The target was a carrier domain-containing protein from Legionellales, possibly just one domain of it: MDTLTRLKTMLSQEFGIEISQIDSQSTIQGNLNLDSVDVISLVASIEIKFNISLNEEDLLPIETLQQLADLIDERTKHG

The starting binder was a nanobody (VHH), numbered sequentially along its chain: QVQLQESGGGLVQAGGSLRLSCAASGSIFSIYRIGWYRQAPGKEREFVATILRGGITVYADSVKGRFTISRDNAKNTVYLQMNSLKPEDTAVYYCAVKPGFGRPDSEKNIYWGQGTQVTVSS

Modelled complex:
Amino acid sequence: MDTLTRLKTMLSQEFGIEISQIDSQSTIQGNLNLDSVDVISLVASIEIKFNISLNEEDLLPIETLQQLADLIDERTKHG
Amino acid sequence: QVQLQESGGGLVQAGGSLRLSCAASGSIFSIYRIGWYRQAPGKEREFVATILRGGITVYADSVKGRFTISRDNAKNTVYLQMNSLKPEDTAVYYCAVKPGFGRPDSEKNIYWGQGTQVTVSS
Repeated sequence: MDTLTRLKTMLSQEFGIEISQIDSQSTIQGNLNLDSVDVISLVASIEIKFNISLNEEDLLPIETLQQLADLIDERTKHG
Repeated sequence: QVQLQESGGGLVQAGGSLRLSCAASGSIFSIYRIGWYRQAPGKEREFVATILRGGITVYADSVKGRFTISRDNAKNTVYLQMNSLKPEDTAVYYCAVKPGFGRPDSEKNIYWGQGTQVTVSS
């Protein structure tokens, strides 16, 4: 299962967002309508579900879900 | 409709413990994030803790290690266990529910309880 699909699944599971309403170009702040607590929660959820380290500053340059999936892949470092 | 009722506040000595409860009614509770905020006199309301739909918990740095949020789905109730209380924890504590993202309405609405006073004396 690819990272973007896993990320969409996590958003549905933890945030209650319908998967049909999510695409790879959805913006974290705009299309998903996240507030500051949602961002903290997203970081925590990603760290747990993907077993990586992440902080809120890592999300500053990230605009879309595809970009977030790419960051997660980078941090996972499969050999 | 979501209706929220907080309870469990009171006066406690520094170092003591309190357990807050938030009883929720309505279907929105099963969709989304429920948690706690607090507001001290003359200060802005600040985030304390939340529990996500799937059970992941998130805490403000100021309460990490001292407060624990939990949920009892059978009772539609969320709890905040507050240990090692300090005078700076004194505030009105509000239960808050946020509906799921991507809902038809264009705005994020947070539904607030009436609040319960917590006073920690030195």

The site ran along target residues S12 to E18, Q21 and N31 to I48, where hydrophobic groups such as F15, I17, L32 and V37 mixed with the acidic E14, D35 and D38. The nanobody met it with all three CDRs and framework residue F47. All structures and effects here were computed, so a prediction decided each outcome and no assay was involved.

The first step was F101->P in CDR3, where the phenylalanine had rested against target F15, I17, L32, N33, L34 and D38. The model suggested that this did not affect recognition of the target, and the starting design stayed. Proline kept only F15 and L32, so the ring's wider reach apparently added little.

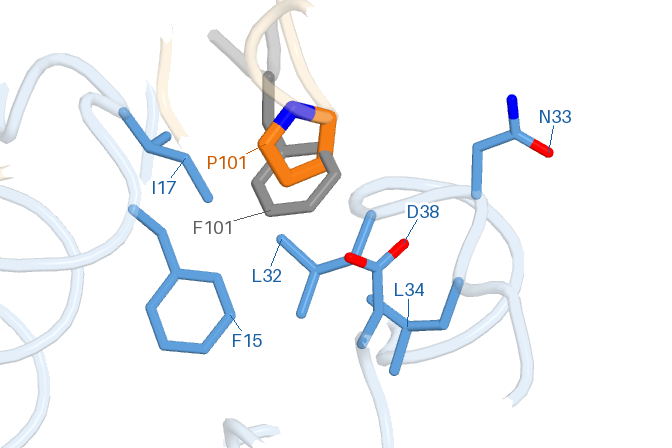
F101->P near target F15, I17, L32 and D38, with the old side chain gray, the new one orange and target residues blue. Throughout, dashed lines are the polar contacts of just the one model drawn; the text counts only contacts that most of the models share.

Next came I31->L in CDR1 with L52->V and G55->R in CDR2. The binder's I31 had no steady contact, L52 lay against target F15 and S41, and G55 grazed E14. With these swapped in, the nanobody ended up a far weaker predicted binder, with no reliable pose. Shortening residue 52 may have cost packing, but the three replacements could not be separated.

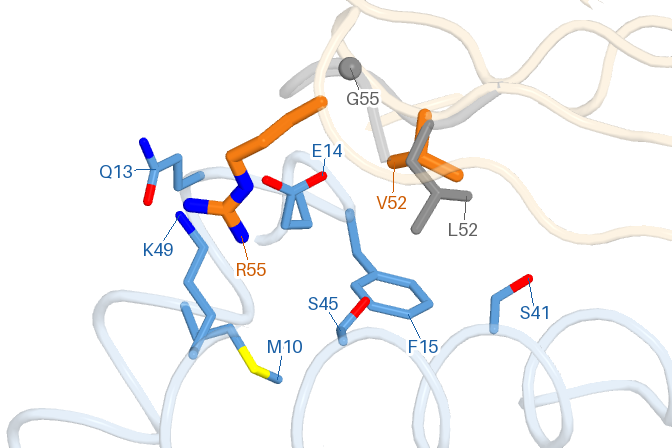
L52->V and G55->R, overlaid on the earlier pose, near target E14, F15 and S41.

G54->N changed a CDR2 glycine whose backbone hydrogen-bonded to target E14. Judged against the best design so far, it conferred diminished predicted binding and was dropped. The asparagine still hydrogen-bonded to E14 and packed against it too, so the contacts did not explain the loss.

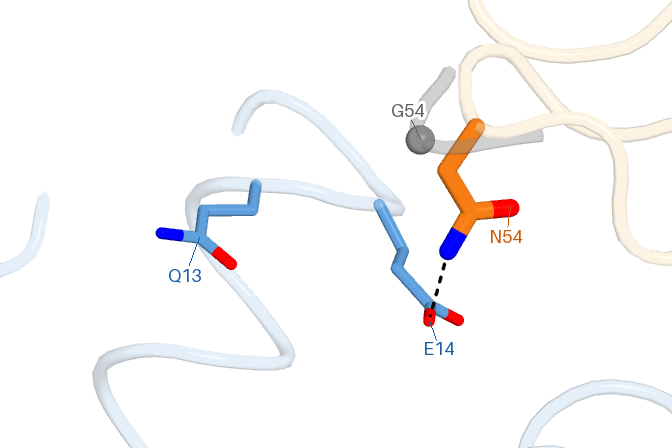
G54->N beside target Q13 and E14.

Y32->R replaced a CDR1 tyrosine that touched target F15 and hydrogen-bonded to D38. The predicted result was an improvement in binding, and this became the best design so far. Arginine packed against F15, I17 and D38, formed a salt bridge with D38 and hydrogen-bonded to the backbone of L32 and N33. The binder's S30 also gained a hydrogen bond to the target's G16 backbone. Arginine likely suited this spot because its aliphatic stem could lie on hydrophobic residues while its charged tip reached the acid and nearby carbonyls.

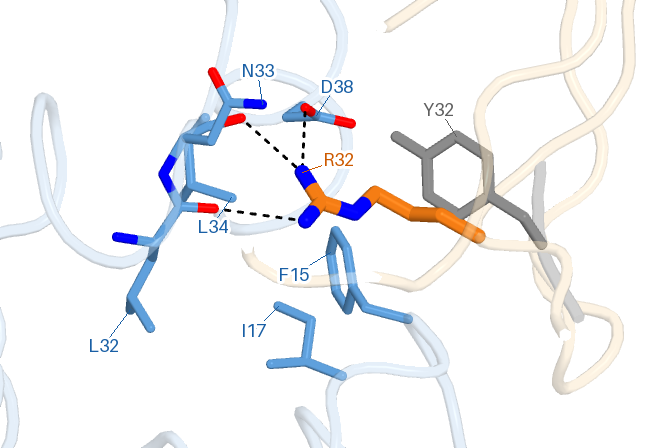
Y32->R among target F15, I17, L32, N33 and D38.

The following step combined L52->Y, G54->L and G102->I. Beforehand, L52 had touched target E14, F15 and S41, G54 had shared a backbone hydrogen bond with E14, and G102 in CDR3 had only brushed Q21. By the model's estimate the trio probably improved binding, and all three were carried forward. Y52 packed on F15, D38 and S41 and hydrogen-bonded to D38 and the backbone of V37 and D38. L54 lay against Q13 and E14, while I102 met I17, Q21, N31 and L32 and made a backbone hydrogen bond to Q21. The larger side chains plausibly buried more surface, though none could take the credit alone.

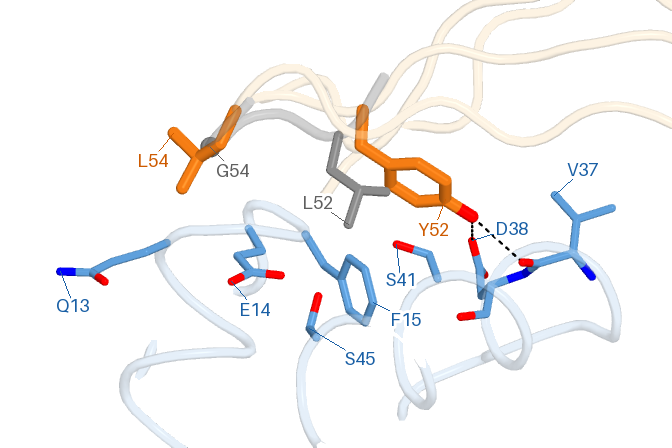
L52->Y and G54->L near target Q13, E14, F15, D38 and S41.

I56->R altered a CDR2 residue that by then only skimmed target E14, S41 and S45. The model suggested enhanced recognition, making this the best design so far. Arginine formed a salt bridge with E14 and lay along S41, A44 and S45. Its length and charge seemed to turn a loose contact into a useful one.

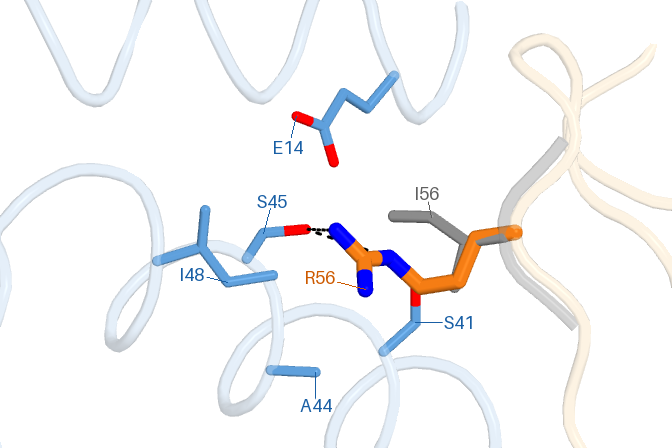
I56->R with target E14, S41, A44 and S45.

T50->A in CDR2 was then tried with R103->L and N109->T in CDR3. T50 had grazed target V37, N109 had grazed N33, and R103 had no lasting contact. The variant was predicted to bind much like the best design so far and was not kept. T109 gained a hydrogen bond to N33, while A50 and L103 held no steady contact, suggesting that these positions were peripheral.

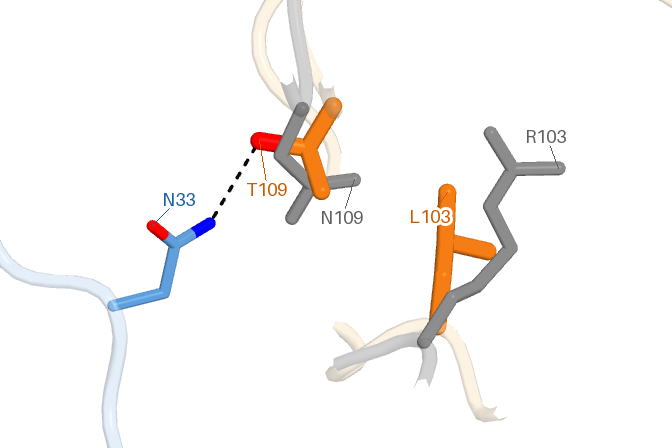
N109->T and R103->L, with target N33 drawn.

G100->A added a methyl group to a CDR3 residue that lightly touched target F15, G16 and I17. Against the best design so far, it conferred no real change in computed binding and was left out. Alanine packed on G16, but the binder's R53 and I102 lost their hydrogen bonds to target Q13 and Q21, perhaps cancelling the gain.

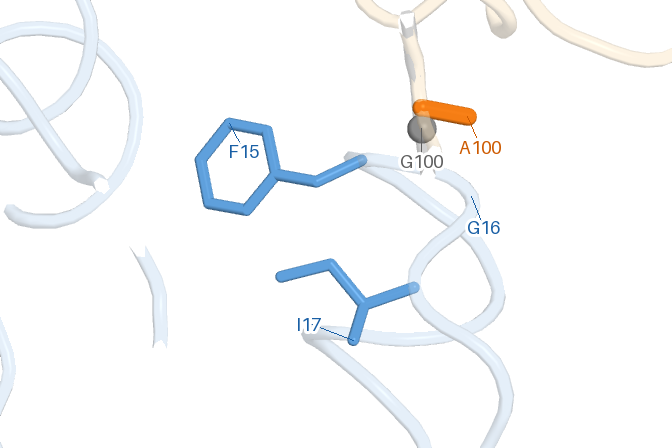
G100->A beside target F15, G16 and I17.

V58->I enlarged a CDR2 side chain resting on target V37 and I40. The predicted result was essentially unchanged binding, so valine stayed. Isoleucine touched I40 and S41 instead, apparently trading one contact for a comparable one.

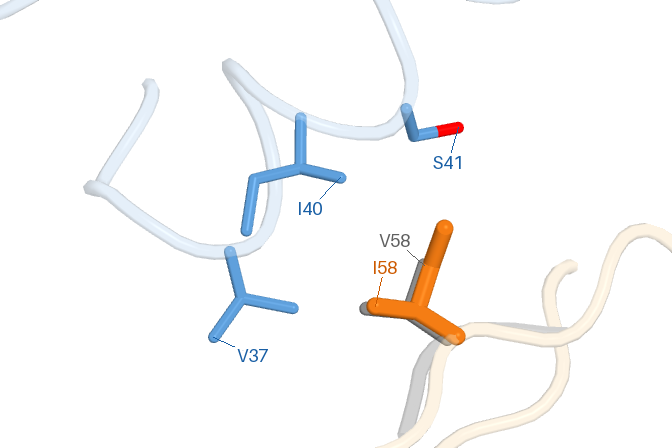
V58->I near target V37, I40 and S41.

Another step joined S30->W, Y52->V and I102->M. S30 had hydrogen-bonded to the target's G16 backbone, Y52 had packed on F15 and S41 while bonding to V37 and D38, and I102 had engaged Q21 and L32. The combination probably impaired binding, according to the model, and was discarded. W30 barely reached G16 and E18, V52 barely reached E14 and S41, and M102 shifted to E18. All three positions lost their earlier contacts, so any could have contributed.

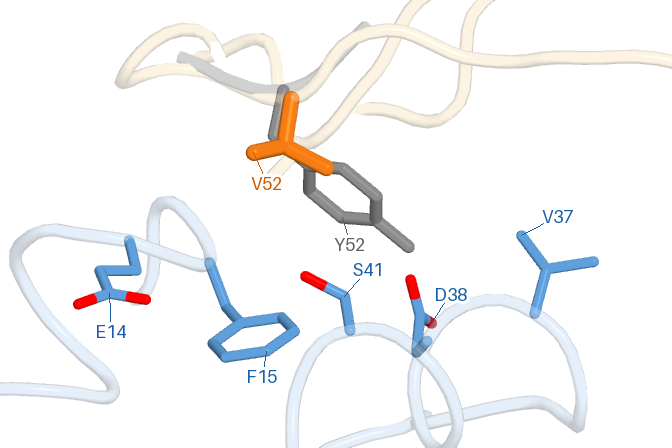
Y52->V near target E14, F15, D38 and S41.

R53->W replaced a CDR2 arginine that hydrogen-bonded to the target's Q13 backbone and lay across E14, F15 and G16. The model suggested that this severely hindered recognition, so arginine stayed. Tryptophan kept only a glancing contact with E14. A rigid ring presumably could not follow this stretch of backbone as a flexible hydrogen-bond donor could.

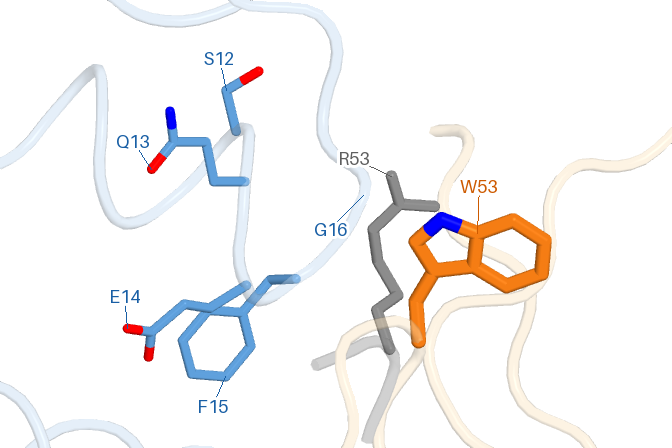
R53->W beside target residues S12 to G16.

R33->K, Y52->K and V58->Q were tested together. R33 in CDR1 had formed salt bridges with target D35 and D38 and packed on V37, Y52 had sat among F15, V37, D38 and S41, and V58 had covered V37 and I40. The variant came out a much weaker predicted binder, could not be placed confidently, and was rejected. Keeping a positive charge at 33 did not rescue the set, which also put polar groups where hydrophobic packing had been.

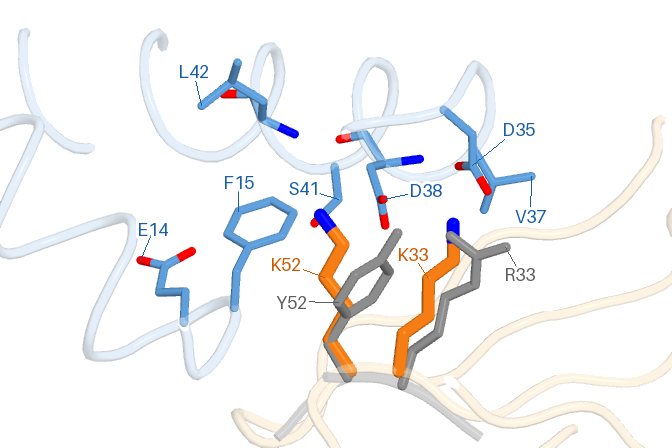
Y52->K and R33->K, overlaid on the earlier pose, near target F15, D35, V37 and D38.

R33->H changed only the arginine paired with target D35 and D38. Compared with the best design so far, it conferred sharply diminished predicted binding and was not adopted. Histidine hardly touched either aspartate. Being shorter and mostly uncharged, it likely could not sustain the salt bridges.

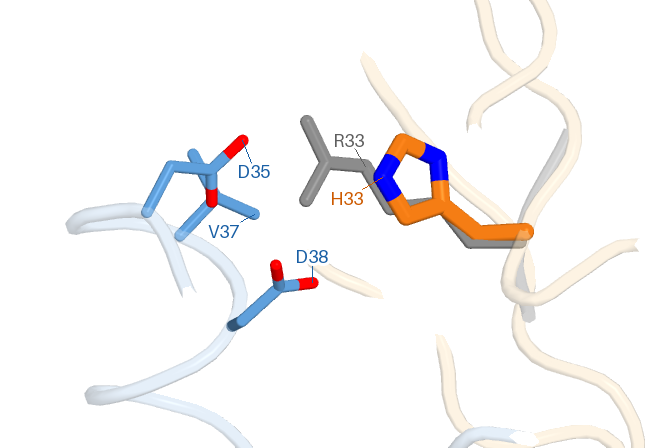
R33->H facing target D35, V37 and D38.

The next replacements were S30->T, G100->W and I102->V. S30 had bonded to the target's G16 backbone, G100 had skimmed F15 to I17, and I102 had contacted Q21 and L32. The computed result was a large loss of binding, with no trustworthy pose, and the set was dropped. Crowding by tryptophan was a plausible cause at a position where alanine had been tolerated, but it was not tested alone.

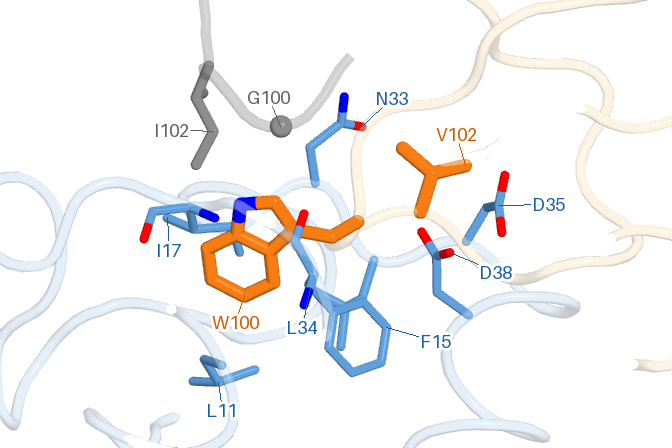
G100->W and I102->V, overlaid on the earlier pose, near target F15, I17, L34 and D38.

Y52->N exchanged the ring lying among target F15, V37, D38 and S41 for a small amide. In the model this probably impaired binding badly, and tyrosine was retained. Asparagine hydrogen-bonded to E14 but lost the tyrosine's contacts, and the binder's I102 lost its bond to target Q21. A hydrogen bond seemed a poor substitute for filling this space.

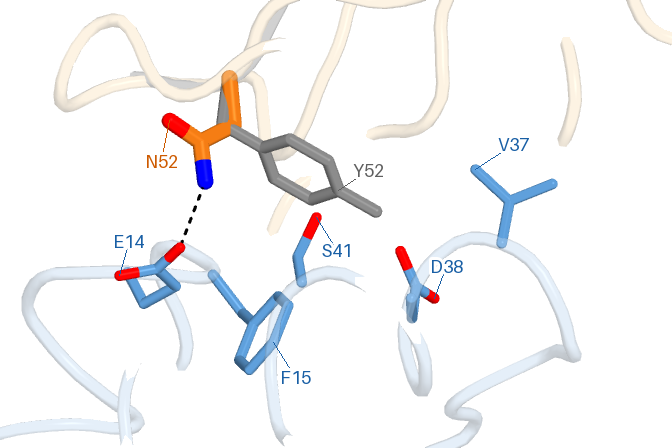
Y52->N with target E14, F15, D38 and S41.

F29->S, R32->M and Y52->F followed. F29 in CDR1 had brushed target E18, R32 had engaged F15, I17, L32, N33 and D38, and Y52 had combined packing with hydrogen bonds to V37 and D38. The model suggested that these hindered recognition, and they were not kept. S29 had no steady contact, M32 packed on F15 and L34, and F52 packed on F15, V37, D38 and S41. The polar bonds at both 32 and 52 were gone, and the binder's I102 had let go of target Q21 and L32, leaving several possible causes.

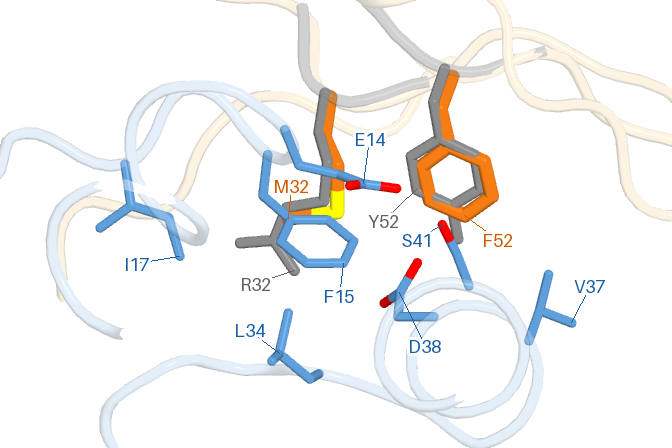
Y52->F and R32->M near target F15, L34, V37 and D38.

R32->I, Y52->E and I102->L changed two residues bonded to target D38 and one resting on L32. This left a far weaker predicted binder with no dependable pose, so the best design so far stood. Removing a positive charge and adding a negative one near D38 may have made that patch repulsive, though the individual effects were unresolved.

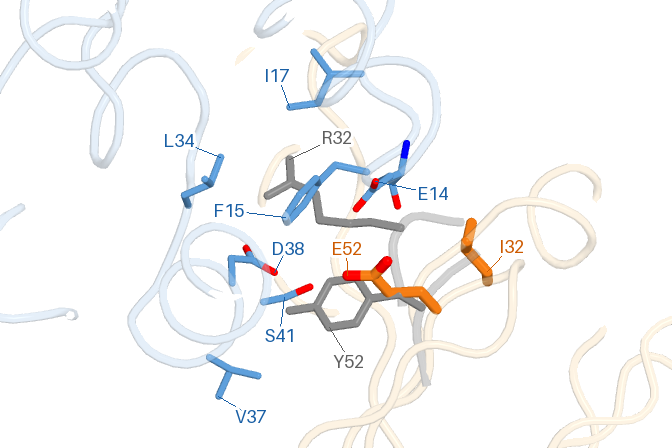
R32->I and Y52->E, overlaid on the earlier pose, near target E14, F15 and D38.

Y52->F on its own removed just the hydroxyl from the tyrosine that packed on target F15 and S41 and bonded to V37 and D38. Predicted binding was about the same, and tyrosine stayed. Phenylalanine packed on all of those residues without the hydrogen bonds, although the binder's R56 lost its salt bridge to target E14. The ring therefore seemed to matter more than the hydroxyl, which pointed to R32->M or F29->S as the likelier source of the earlier loss alongside Y52->F.

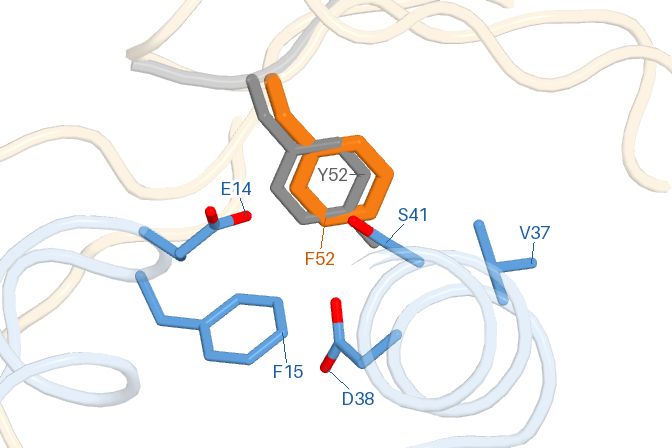
Y52->F among target F15, V37, D38 and S41.

The best design overall carried Y32->R, L52->Y, G54->L, I56->R and G102->I, with a confidently modelled interface and far better predicted binding than the start: QVQLQESGGGLVQAGGSLRLSCAASGSIFSIRRIGWYRQAPGKEREFVATIYRLGRTVYADSVKGRFTISRDNAKNTVYLQMNSLKPEDTAVYYCAVKPGFIRPDSEKNIYWGQGTQVTVSS

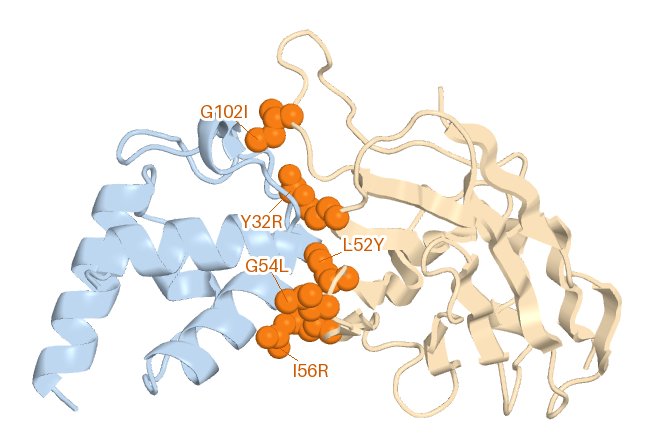
The final complex, with the target pale blue, the binder pale orange and side chains that differ from the start as orange spheres.

Taken together, the predictions favored long, positive side chains against this target's acids: binder R32 and R33 at D38 and D35, where K98 also paired but was never varied, and R56 near E14. They also favored arginine at 53, along target Q13 to G16, and an aromatic ring at 52, tyrosine or phenylalanine, between F15 and S41. Hydrophobic L54 and I102 added packing, though they were only introduced as part of a group, and either valine or isoleucine served at 58. The clearest things to avoid were histidine at 33, tryptophan at 53 and asparagine at 52, with a smaller predicted penalty for asparagine at 54. Valine or a charged residue at 52 and tryptophan at 100 appeared only in unfavorable combinations, which made them suspect without isolating their effects.